# Designing a minibinder for a Roseburia membrane protein

The target is a predicted membrane protein from Roseburia, possibly just one domain of it.

Target sequence: MKKTLCMVFFLTVLAGTAGCGQKNTANTMEQTDTQTEKTLEEHFFSAEQDEQNYNVMEEYSEDEEYPDLAAFLTEYYQIPEEECKETRYYYNYTDLNEDGTDEIVAVTIGDTTSDNRGDAALILRPGENGQFEVLGAFSQIHTPVMISEDMENDWHTIIFPIYGGGQESGFISAVYREETGYELDEESFVREEPKVSGDRILSDNLINDMDTDNYLTIAPRDTESQN

Starting binder: MTEEEAEFWLLLIKVSDGSREAQYYLDRAFGLAGIPFTAKKLVEILRAILDIVEVDEDDRESIEELIEALEEYDGDDDPEELIEFLRELNR

Here is the predicted structure of the unmutated complex.
């Protein structure tokens, strides 16, 4: 268990992080230190792991600009024009209902869509003429996002990390409902990452991307005034 | 604190200098680490960075100025107030 969040990773406790949420090591550890210790950076972002006993494929966000999506996100979230060059978006294609047509999972990061508890996510189906159908909308979630092999109502279960802002850290699932689309299943919250097979998407290192200016923005940083 | 952890905290603090979004990453990181997001704890991390990581002169001076500002900070232990204070420092 090397890639997830706070479970057995003692490093953050040693660095003055005693009582990392309710994962209190009193109920588990002091065992051995033979497992690979995760750095704080790896705790903050998903890291690839090669010793899982289930099949997880890591995917990184698309790196092509998507003007129709950016325009849709701007209107959906009502992003002020002055924020558009500093609002990041990350997206992946995934076939959530296995009908042969990909959906989009998009995470938007910026002053309008983000706070100390997380970022905003949309589950989208592309339509015509730059339009999108919203299949699910979530706030205060984190990446990476797990697309589980498990399905409910013929749609894959989606799992979001939850942490920050003084809340209990863990994971919550979103499940498709025939009448409303994807909704959070509040009873699904768990403190440890579910051991499921599937695709972990949007696995980008958000902090390193900021440091290197390697990300997509709602308005291109050097091309905003193209009219 | 290991050198790797100190380097990660330094990176996080450097990217947090520029925006409210980035400063939310500080709060999120404190949450994952299980420590309260307070000026006192931030000073402890900044001092540990200076003891562990070799930073260049400009970064050292910037970190020392930040420490001094945080030691004079008399706000509440409200994360939102600390974030706002950090934003004011970057003006």
């Amino acid at each position: 268990m090397k890639k997830t969040l706070c479970m057995v990773f003692f490093l953050t406790v040693l660095a003055g992080t005693a009582g990392c949420g309710q994962k209190n090591t009193a109920n588990t550890m002091e065992q051995t230190d033979t497992q690979t210790e995760k750095t704080l950076e790896e705790h903050f972002f998903s890291a690839e792991q090669d010793e899982q006993n289930y099949n997880v494929m890591e995917e990184y966000s698309e790196d092509e600009e998507y003007p129709d999506l950016a325009a849709f996100l701007t209107e959906y979230y009502q992003i002020p024009e002055e924020e558009c060059k500093e609002t990041r978006y990350y997206y992946n294609y995934t076939d959530l209902n296995e009908d042969g047509t990909d959906e989009i999972v998009a995470v938007t990061i910026g002053d309008t869509t983000s706070d100390n508890r997380g970022d905003a996510a949309l589950i989208l189906r592309p339509g015509e003429n730059g339009q999108f159908e919203v299949l699910g909308a979530f706030s205060q979630i984190h990446t990476p996002v797990m697309i589980s092999e498990d399905m409910e109502n013929d749609w894959h279960t989606i799992i979001f990390p939850i942490y920050g802002g003084g809340q209990e850290s863990g994971f919550i699932s979103a499940v498709y409902r025939e009448e409303t689309g994807y909704e959070l299943d509040e009873e699904s919250f768990v403190r440890e990452e579910p051991k499921v097979s599937g695709d972990r998407i949007l696995s980008d290192n958000l902090i390193n991307d900021m440091d290197t200016d390697n990300y997509l923005t709602i308005a291109p940083r050097d091309t905003e005034s193209q009219n | 604190m290991t050198e790797e952890e100190a380097e990660f905290w330094l990176l996080l603090i450097k990217v947090s200098d520029g925006s409210r979004e980035a400063q939310y990453y500080l709060d999120r990181a404190f949450g994952l680490a299980g420590i309260p997001f307070t000026a006192k704890k931030l000073v402890e991390i900044l001092r540990a960075i200076l003891d562990i990581v070799e930073v260049d002169e400009d970064d050292r001076e910037s970190i020392e100025e930040l420490i001094e500002a945080l030691e004079e900070y008399d706000g509440d232990d409200d994360p939102e107030e600390l974030i706002e204070f950090l934003r004011e420092l970057n003006r």

All structures and binding outcomes here are predictions from a modelled interface, not measurements.

## Helix 2 and the target loop around Asn116

Problem: On helix 2 of the starting binder, what happens if we change Tyr24 to Asn and Arg28 to Gln?

Solution: The modelled interaction gets stronger. Tyr24 lay against target Ser114, Asp115 and Asn116, while Arg28 formed a salt bridge with Asp119 and hydrogen bonds to the backbone of Asp115 and Gly118. In a shifted pose the salt bridge is gone, but Asn24 bonds to the target's backbone at Asn116, and Gln28 at Asp115 and Asn116. Compact amides seem to suit this loop, though the credit cannot be divided. This mutant becomes the parent sequence, the running best from which further mutants are made and against which they are judged.

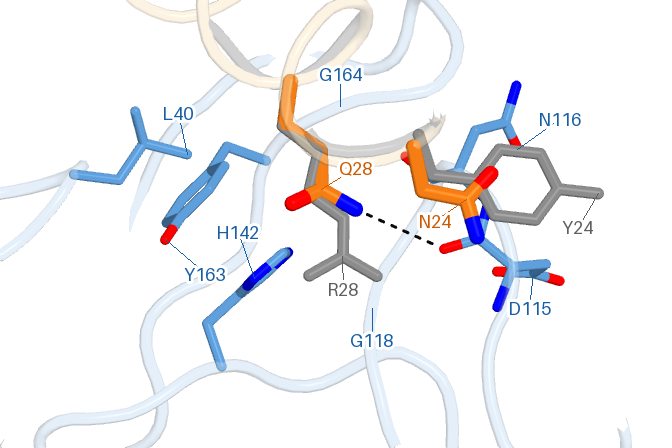
Tyr24 to Asn and Arg28 to Gln near target Asp115 and Asn116, the old binder overlaid on the new pose, with old side chains gray, new ones orange and target residues blue. Each close-up shows one of several predicted models, with close polar atoms joined by dashes; the text counts only contacts that most of the models share.

Problem: Further along helix 2, how do Ala29 to Leu and Leu32 to Tyr fare?

Solution: The mutant ranks far lower and is dropped. Ala29 rested on target Phe44, and Leu32 on Leu40, Phe44 and Tyr163. With both enlarged, the model cannot place the binder reliably. Crowding is plausible, but there are no new contacts to confirm it.

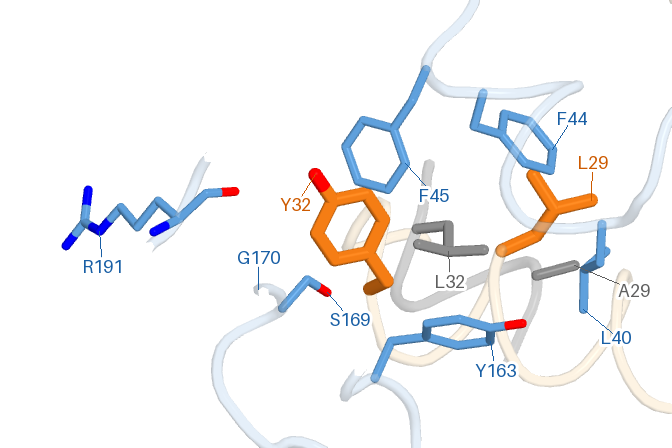
Ala29 to Leu and Leu32 to Tyr, overlaid on the parent's pose near target Phe44 and Tyr163.

## Helix 1 and the start of helix 2

Problem: What follows from Leu12 to Phe on helix 1, with Asp58 to Glu on helix 4?

Solution: The pair is predicted to be very harmful, so the parent sequence stays. Leu12 sat against target Ile207, whereas Asp58 had no consistent contact. No dependable pose emerges. The rigid ring at position 12 is the likelier culprit, although it was not tested alone.

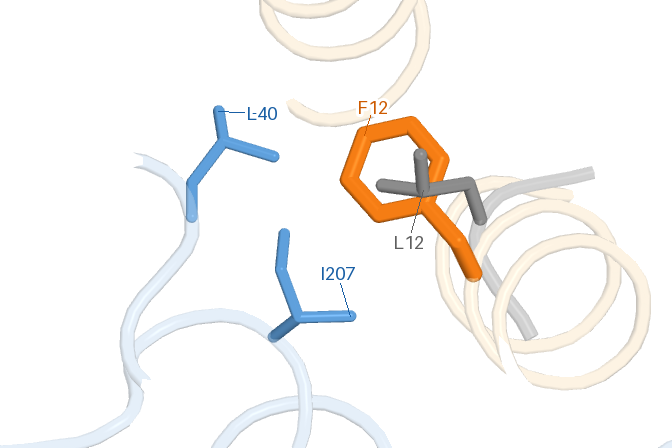
Leu12 to Phe, overlaid on the parent's pose near target Leu40 and Ile207.

Problem: Suppose we change Glu21 to Gln on helix 2 and Glu65 to Asp on helix 4. Does the ranking move?

Solution: It hardly changes, and the edits are not kept. Glu21 made a salt bridge with target Arg88 and touched Ile109 and Met210. Neutral Gln21 hydrogen-bonds to Arg88 and the backbone of Glu86, and lies against Ile109 and Gly110. Binder Glu5 picks up target Val13, while position 65 remains uninvolved. The charge at position 21 appears dispensable.

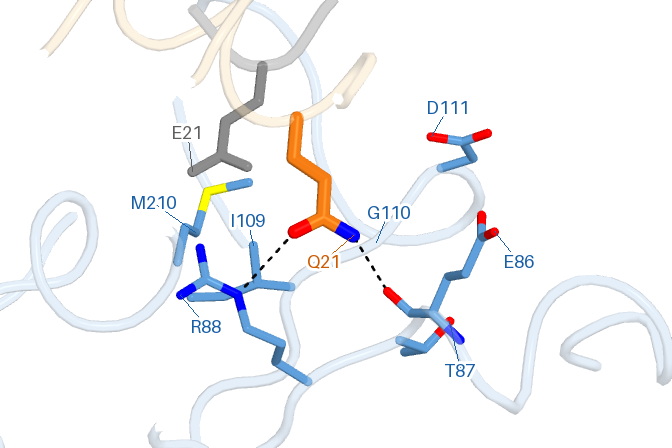
Glu21 to Gln beside target Glu86, Arg88 and Ile109.

Problem: What about Glu21 to Arg, together with Leu12 to Asn?

Solution: The modelled interface deteriorates sharply, and we keep the parent sequence. Arg21 trades target Arg88 for salt bridges with Glu86 and Asp111, and leaves Ile109. Asn12 still meets Ile207, but offers a polar group to a greasy surface. As the pose moves, binder Gly31 gains a backbone hydrogen bond with target Ser169, and Gln28 loses its bond to the Asn116 backbone. Either edit could be responsible; new salt bridges do not guarantee a better design.

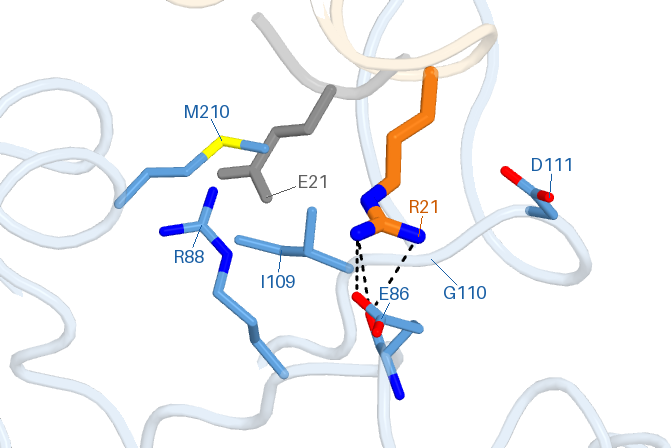
Glu21 to Arg among target Glu86, Arg88 and Asp111.

Problem: How does the binder respond to Glu21 to Ile, paired with Val15 to His on helix 1?

Solution: These edits are predicted to strengthen binding, and both enter the parent sequence. Val15 simply touched target Asp211; His15 hydrogen-bonds to it and also reaches Met210. Ile21 gives up the Arg88 salt bridge and settles against Ile109 and Gly110. Each side chain plausibly matches its neighbors, a donor beside an acid and a hydrocarbon beside a hydrocarbon, but neither is tested separately.

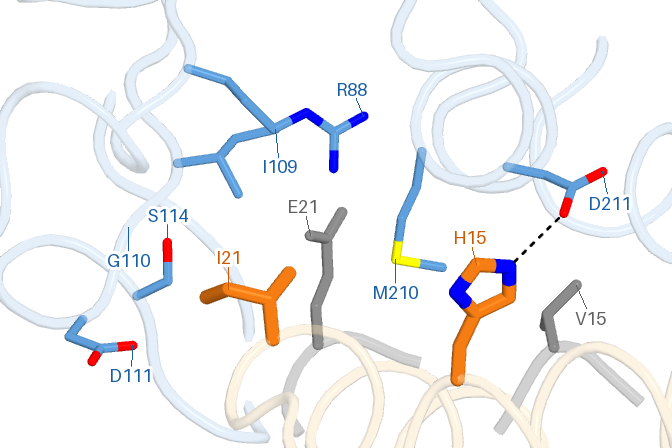
Val15 to His and Glu21 to Ile with target Ile109, Gly110, Met210 and Asp211.

Problem: What do Phe8 to Asn on helix 1 and Glu80 to Ser on helix 5 do?

Solution: The modelled interaction gets weaker, so neither is retained. The Phe8 ring lay against target Leu40, Glu41, Phe44 and Ile207, whereas Asn8 only grazes Val13. Ser80 loses the faint contact Glu80 had with target Asn116. The missing aromatic surface is probably the larger cost.

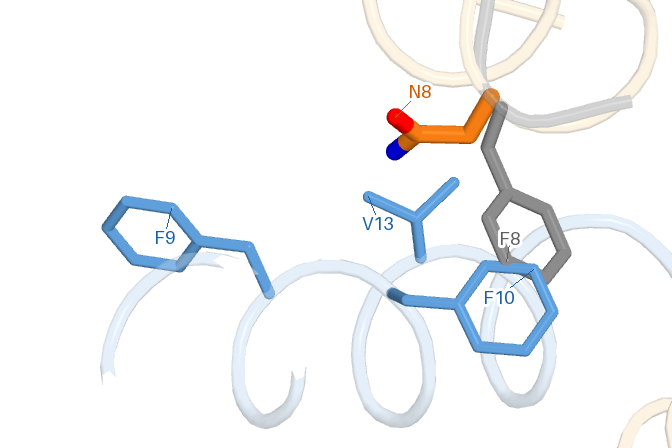
Phe8 to Asn near target Phe9, Phe10 and Val13, the old binder overlaid on the new pose.

Problem: Where a loop leads into helix 2, what is the effect of Ser19 to Tyr and Arg20 to Gln?

Solution: This mutant ranks lower and is set aside. Ser19 brushed target Met210, but the larger Tyr19 finds no lasting partner. Gln20 touches target Asp111, just as Arg20 did. Removing a positive charge beside that acid may matter, but the contacts do not clearly explain the result.

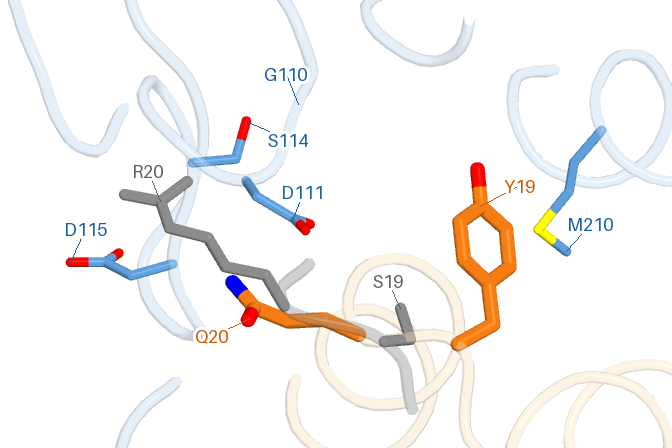
Ser19 to Tyr and Arg20 to Gln near target Asp111 and Met210.

## The middle of helix 2 and the flanking helices

Problem: In the middle of helix 2, what comes of Tyr25 to Ser and Asp27 to Trp?

Solution: Predicted binding weakens greatly, and the parent sequence stands. Tyr25 hydrogen-bonded to target Arg88 while its ring covered Ile207 and Met210. Asp27 bonded to target Asn116 and the backbone of Gly165. Serine lacks the reach of tyrosine, and tryptophan replaces a small acceptor with a bulky ring. Either could explain why the model finds no convincing placement.

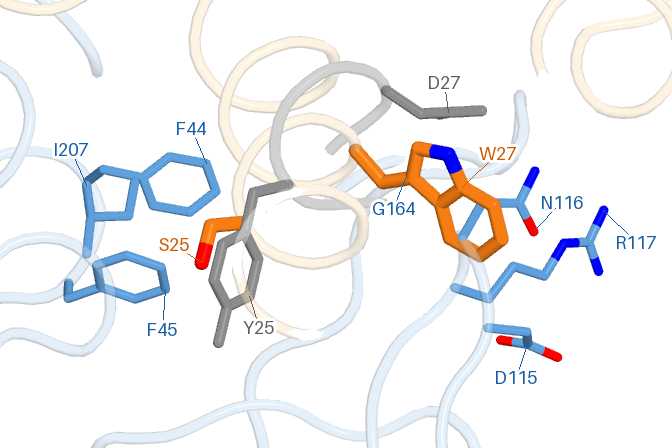
Tyr25 to Ser and Asp27 to Trp, overlaid on the parent's pose near target Asn116 and Ile207.

Problem: How should we rank Glu5 to Asp on helix 1 with Ala22 to Leu on helix 2?

Solution: It ranks lower and goes no further. Asp5 gains a hydrogen bond to target His43, where Glu5 had no regular partner, and Leu22 touches Met210 as Ala22 did. Binder Tyr25 also reaches target Leu40. However, Phe8 leaves target Ile207, His15 leaves Met210 and Arg20 leaves Asp111. The larger leucine may be levering its neighbors away.

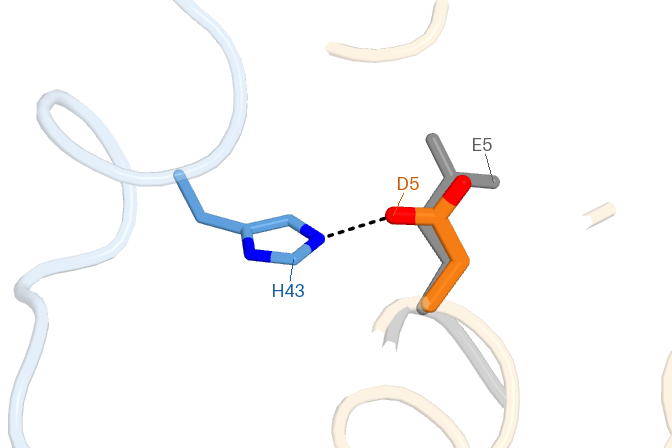
Glu5 to Asp beside target His43, the old binder overlaid on the new pose.

Problem: What results from Leu11 to Ile on helix 1 and Glu80 to Asp on helix 5?

Solution: The modelled interface improves, and this mutant is the new parent sequence. Leu11 only skimmed target Ile207 and Asp211, whereas Ile11 rests on target Phe9. Glu80 had grazed target Asn116; Asp80 hydrogen-bonds to it and forms a salt bridge with Arg117. The shorter acid may hold its charge in a better place, though either edit could supply the gain.

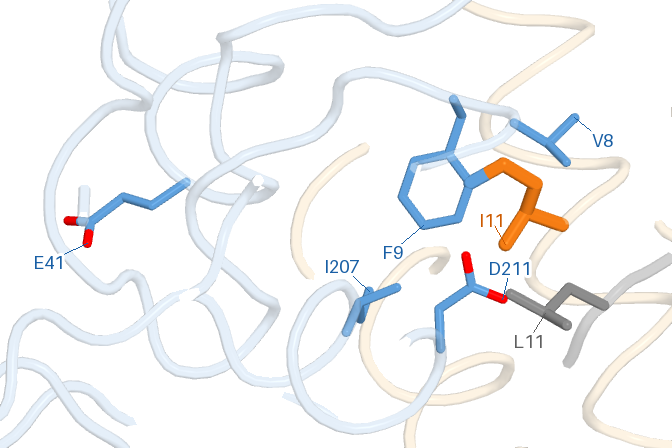
Leu11 to Ile with target Phe9, Ile207 and Asp211.

Problem: What happens with His15 to Phe and Tyr25 to Ile?

Solution: The mutant falls far below the parent sequence and is discarded. His15 bonded to target Asp211 and Tyr25 to Arg88, and both touched Met210. Neither new side chain can form those hydrogen bonds, and the binder has no trustworthy pose. Hydrophobic bulk alone seems insufficient for this pair of sites.

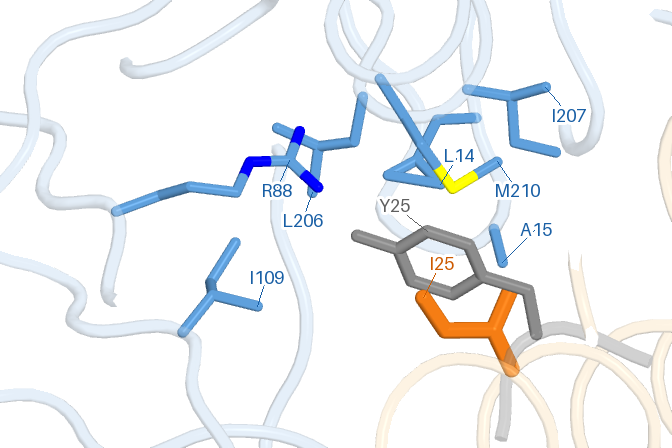
Tyr25 to Ile, overlaid on the parent's pose near target Arg88, Ile207 and Met210.

Problem: And if we change Tyr25 to Lys and Gln28 to Arg?

Solution: The modelled interaction gets much weaker, so both edits are left behind. Arg28 recovers its original contacts, including the salt bridge with target Asp119, but abandons Asn116. Lys25 keeps only Met210, losing Arg88 and Ile207. Binder Arg20, Ile21 and Ala22 also part from target Asp111, Ile109 and Met210, respectively. A positive lysine near Arg88 may unseat this end of the helix, although the reversion at position 28 could contribute.

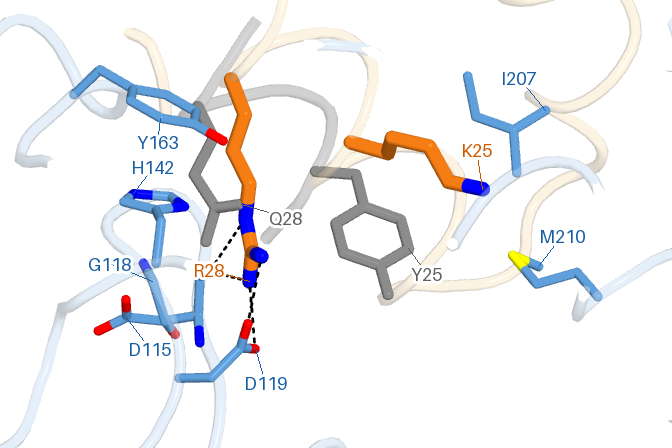
Tyr25 to Lys and Gln28 to Arg with target Asp119, Tyr163, Ile207 and Met210.

Problem: What does Glu5 to Asp do alongside Ala33 to Ile on helix 2?

Solution: The pair is predicted to be harmless but no help, and the parent sequence is unchanged. Neither position holds a consistent contact before or after. This hints that Leu22 caused the earlier decline involving Asp5, though the parent sequence has changed since then.

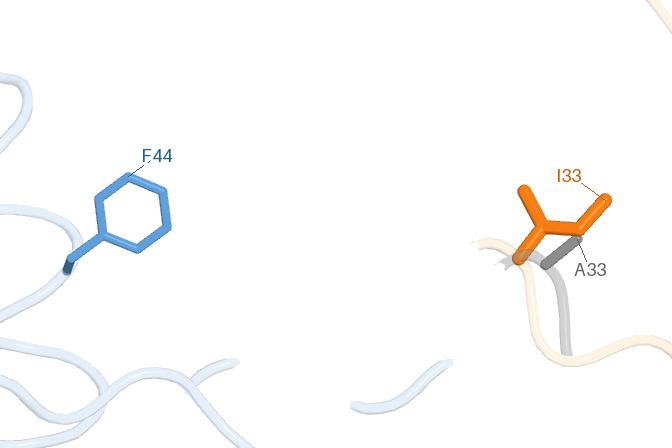
Ala33 to Ile near target Phe44.

Problem: How do Ile11 to Val and Ala29 to Lys affect the complex?

Solution: They are predicted to weaken binding severely and are not adopted. The binder takes a different pose, with Val11 against target Asp211 in place of the Ile11 contact with Phe9. Ala29 had no steady partner in this parent, and Lys29 merely brushes target Phe44 and Phe45. Both mutants that enlarge position 29 fare badly, suggesting limited room, but each carries another edit.

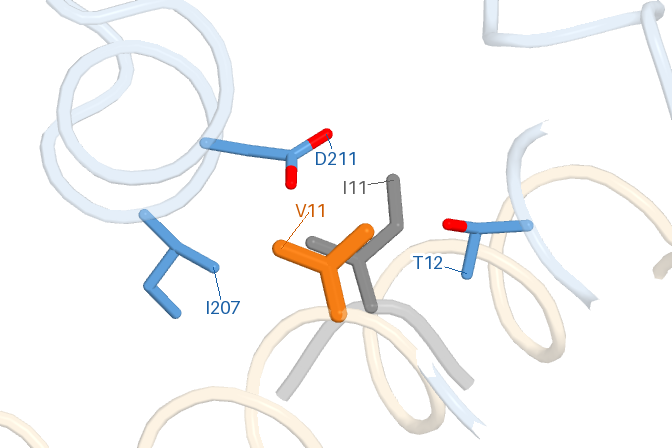
Ile11 to Val near target Thr12, Ile207 and Asp211, the old binder overlaid on the new pose.

Problem: What is the outcome of Glu7 to Asp on helix 1 with Gln28 to Ser?

Solution: The modelled interface deteriorates, so we keep the parent sequence. Position 7 has no stable contact either way. Gln28 bonded to the backbone of target Asp115 and Asn116 and touched His142 and Tyr163; Ser28 retains only Tyr163. Binder Tyr25 gains target Leu206 but loses its Arg88 bond. Serine is probably too short to reach the loop.

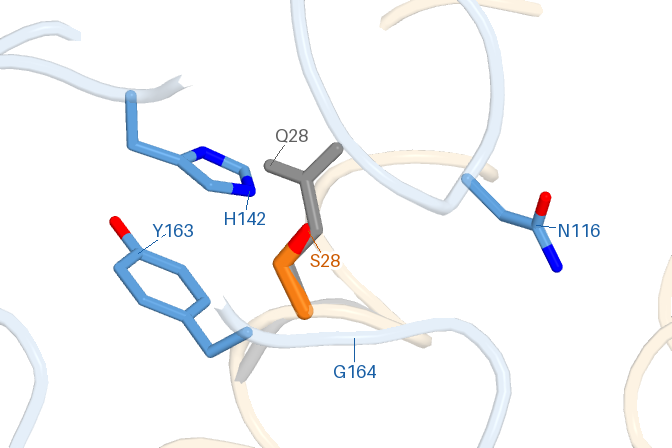
Gln28 to Ser near target Asn116, His142 and Tyr163, the old binder overlaid on the new pose.

Problem: What should we expect from Tyr25 to Phe and Asp27 to Thr?

Solution: This mutant ranks far lower and is rejected. Phe25 spreads over target Ile109, Leu206, Ile207 and Met210, and binder Ile11 gains Ile207, but without a hydroxyl the Arg88 bond disappears. Thr27 loses Asp27's bonds to target Asn116 and Gly165, and only skims Asn116. Binder Asn24 and Asp80 lose their hydrogen bonds to the Asn116 loop too. Extra packing apparently cannot replace this polar network.

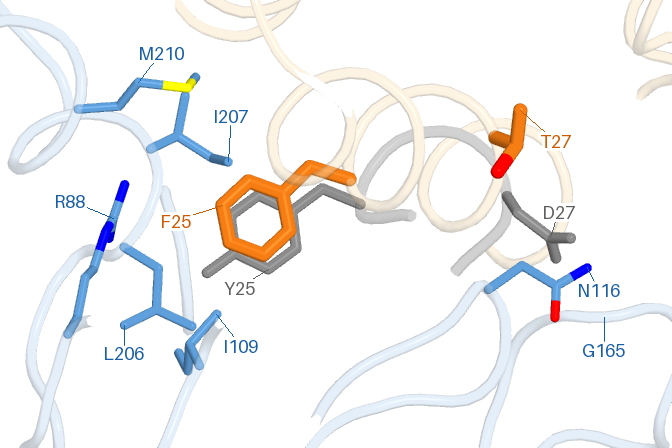
Tyr25 to Phe and Asp27 to Thr with target Arg88, Asn116, Gly165 and Ile207.

Problem: Where do Asp27 to Asn and Leu32 to Tyr leave the design?

Solution: They are predicted to be very harmful, and the parent sequence remains. Asp27 bonded to target Asn116 and Gly165, and Leu32 lay on Tyr163; the mutant yields no reliable pose. Tyr32 appears in both mutants at that position, each without a settled pose, so its bulk is suspect. Losing the charge at position 27 may also matter.

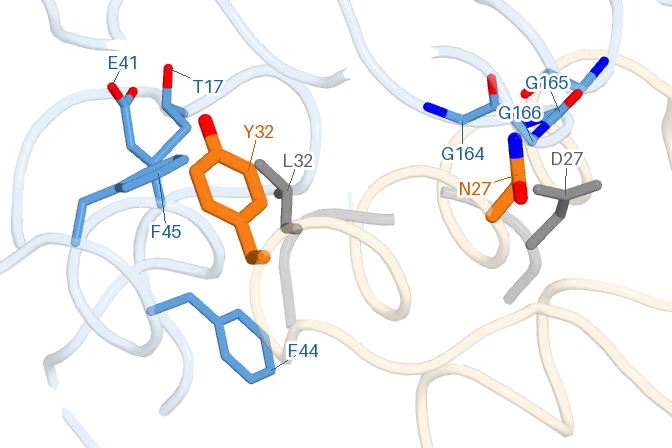
Asp27 to Asn and Leu32 to Tyr, overlaid on the parent's pose near target Phe44, Asn116 and Gly165.

## The whole interface

The best design carries Leu11 to Ile, Val15 to His, Glu21 to Ile, Tyr24 to Asn, Arg28 to Gln and Glu80 to Asp. It ranks far higher than the start, and its interface is predicted with confidence.

Final binder: MTEEEAEFWLILIKHSDGSRIAQNYLDQAFGLAGIPFTAKKLVEILRAILDIVEVDEDDRESIEELIEALEEYDGDDDPDELIEFLRELNR

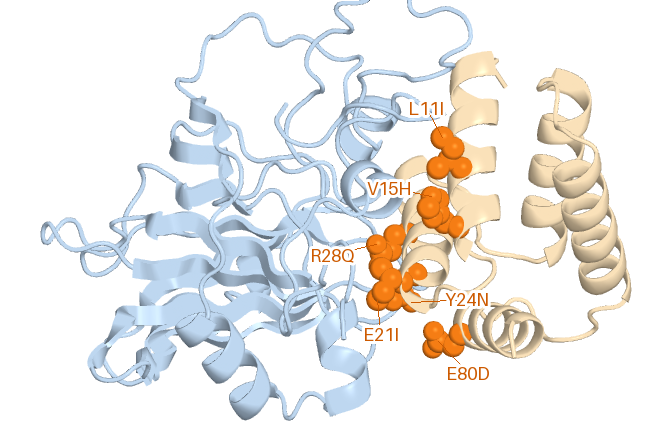
The whole final complex, target pale blue and binder pale orange, with side chains that differ from the start as orange spheres.

What does this target want? Because the edits came in pairs, individual preferences are inferences. Around the target's Asn116 loop, the predictions favor compact polar side chains: amides at binder positions 24 and 28 to bond with the backbone, Asp27 to reach Asn116 and Gly165, and Asp80 to meet Asn116 and Arg117.

Around target Ile207 and Met210, they favor hydrophobic packing from binder Phe8, Leu12 and a small Ala22, combined with rings that also hydrogen-bond: Tyr25 to Arg88 and His15 to Asp211. Nonpolar binder Ile11, Ile21 and Leu32 suit target Phe9, Ile109 and Tyr163, respectively, and Arg20 sits beside Asp111.

The predictions argue against replacing binder Tyr25 or Asp27, enlarging positions 22, 29 or 32, making positions 8 or 12 polar, shortening Gln28, or adding salt bridges at the expense of this close fit.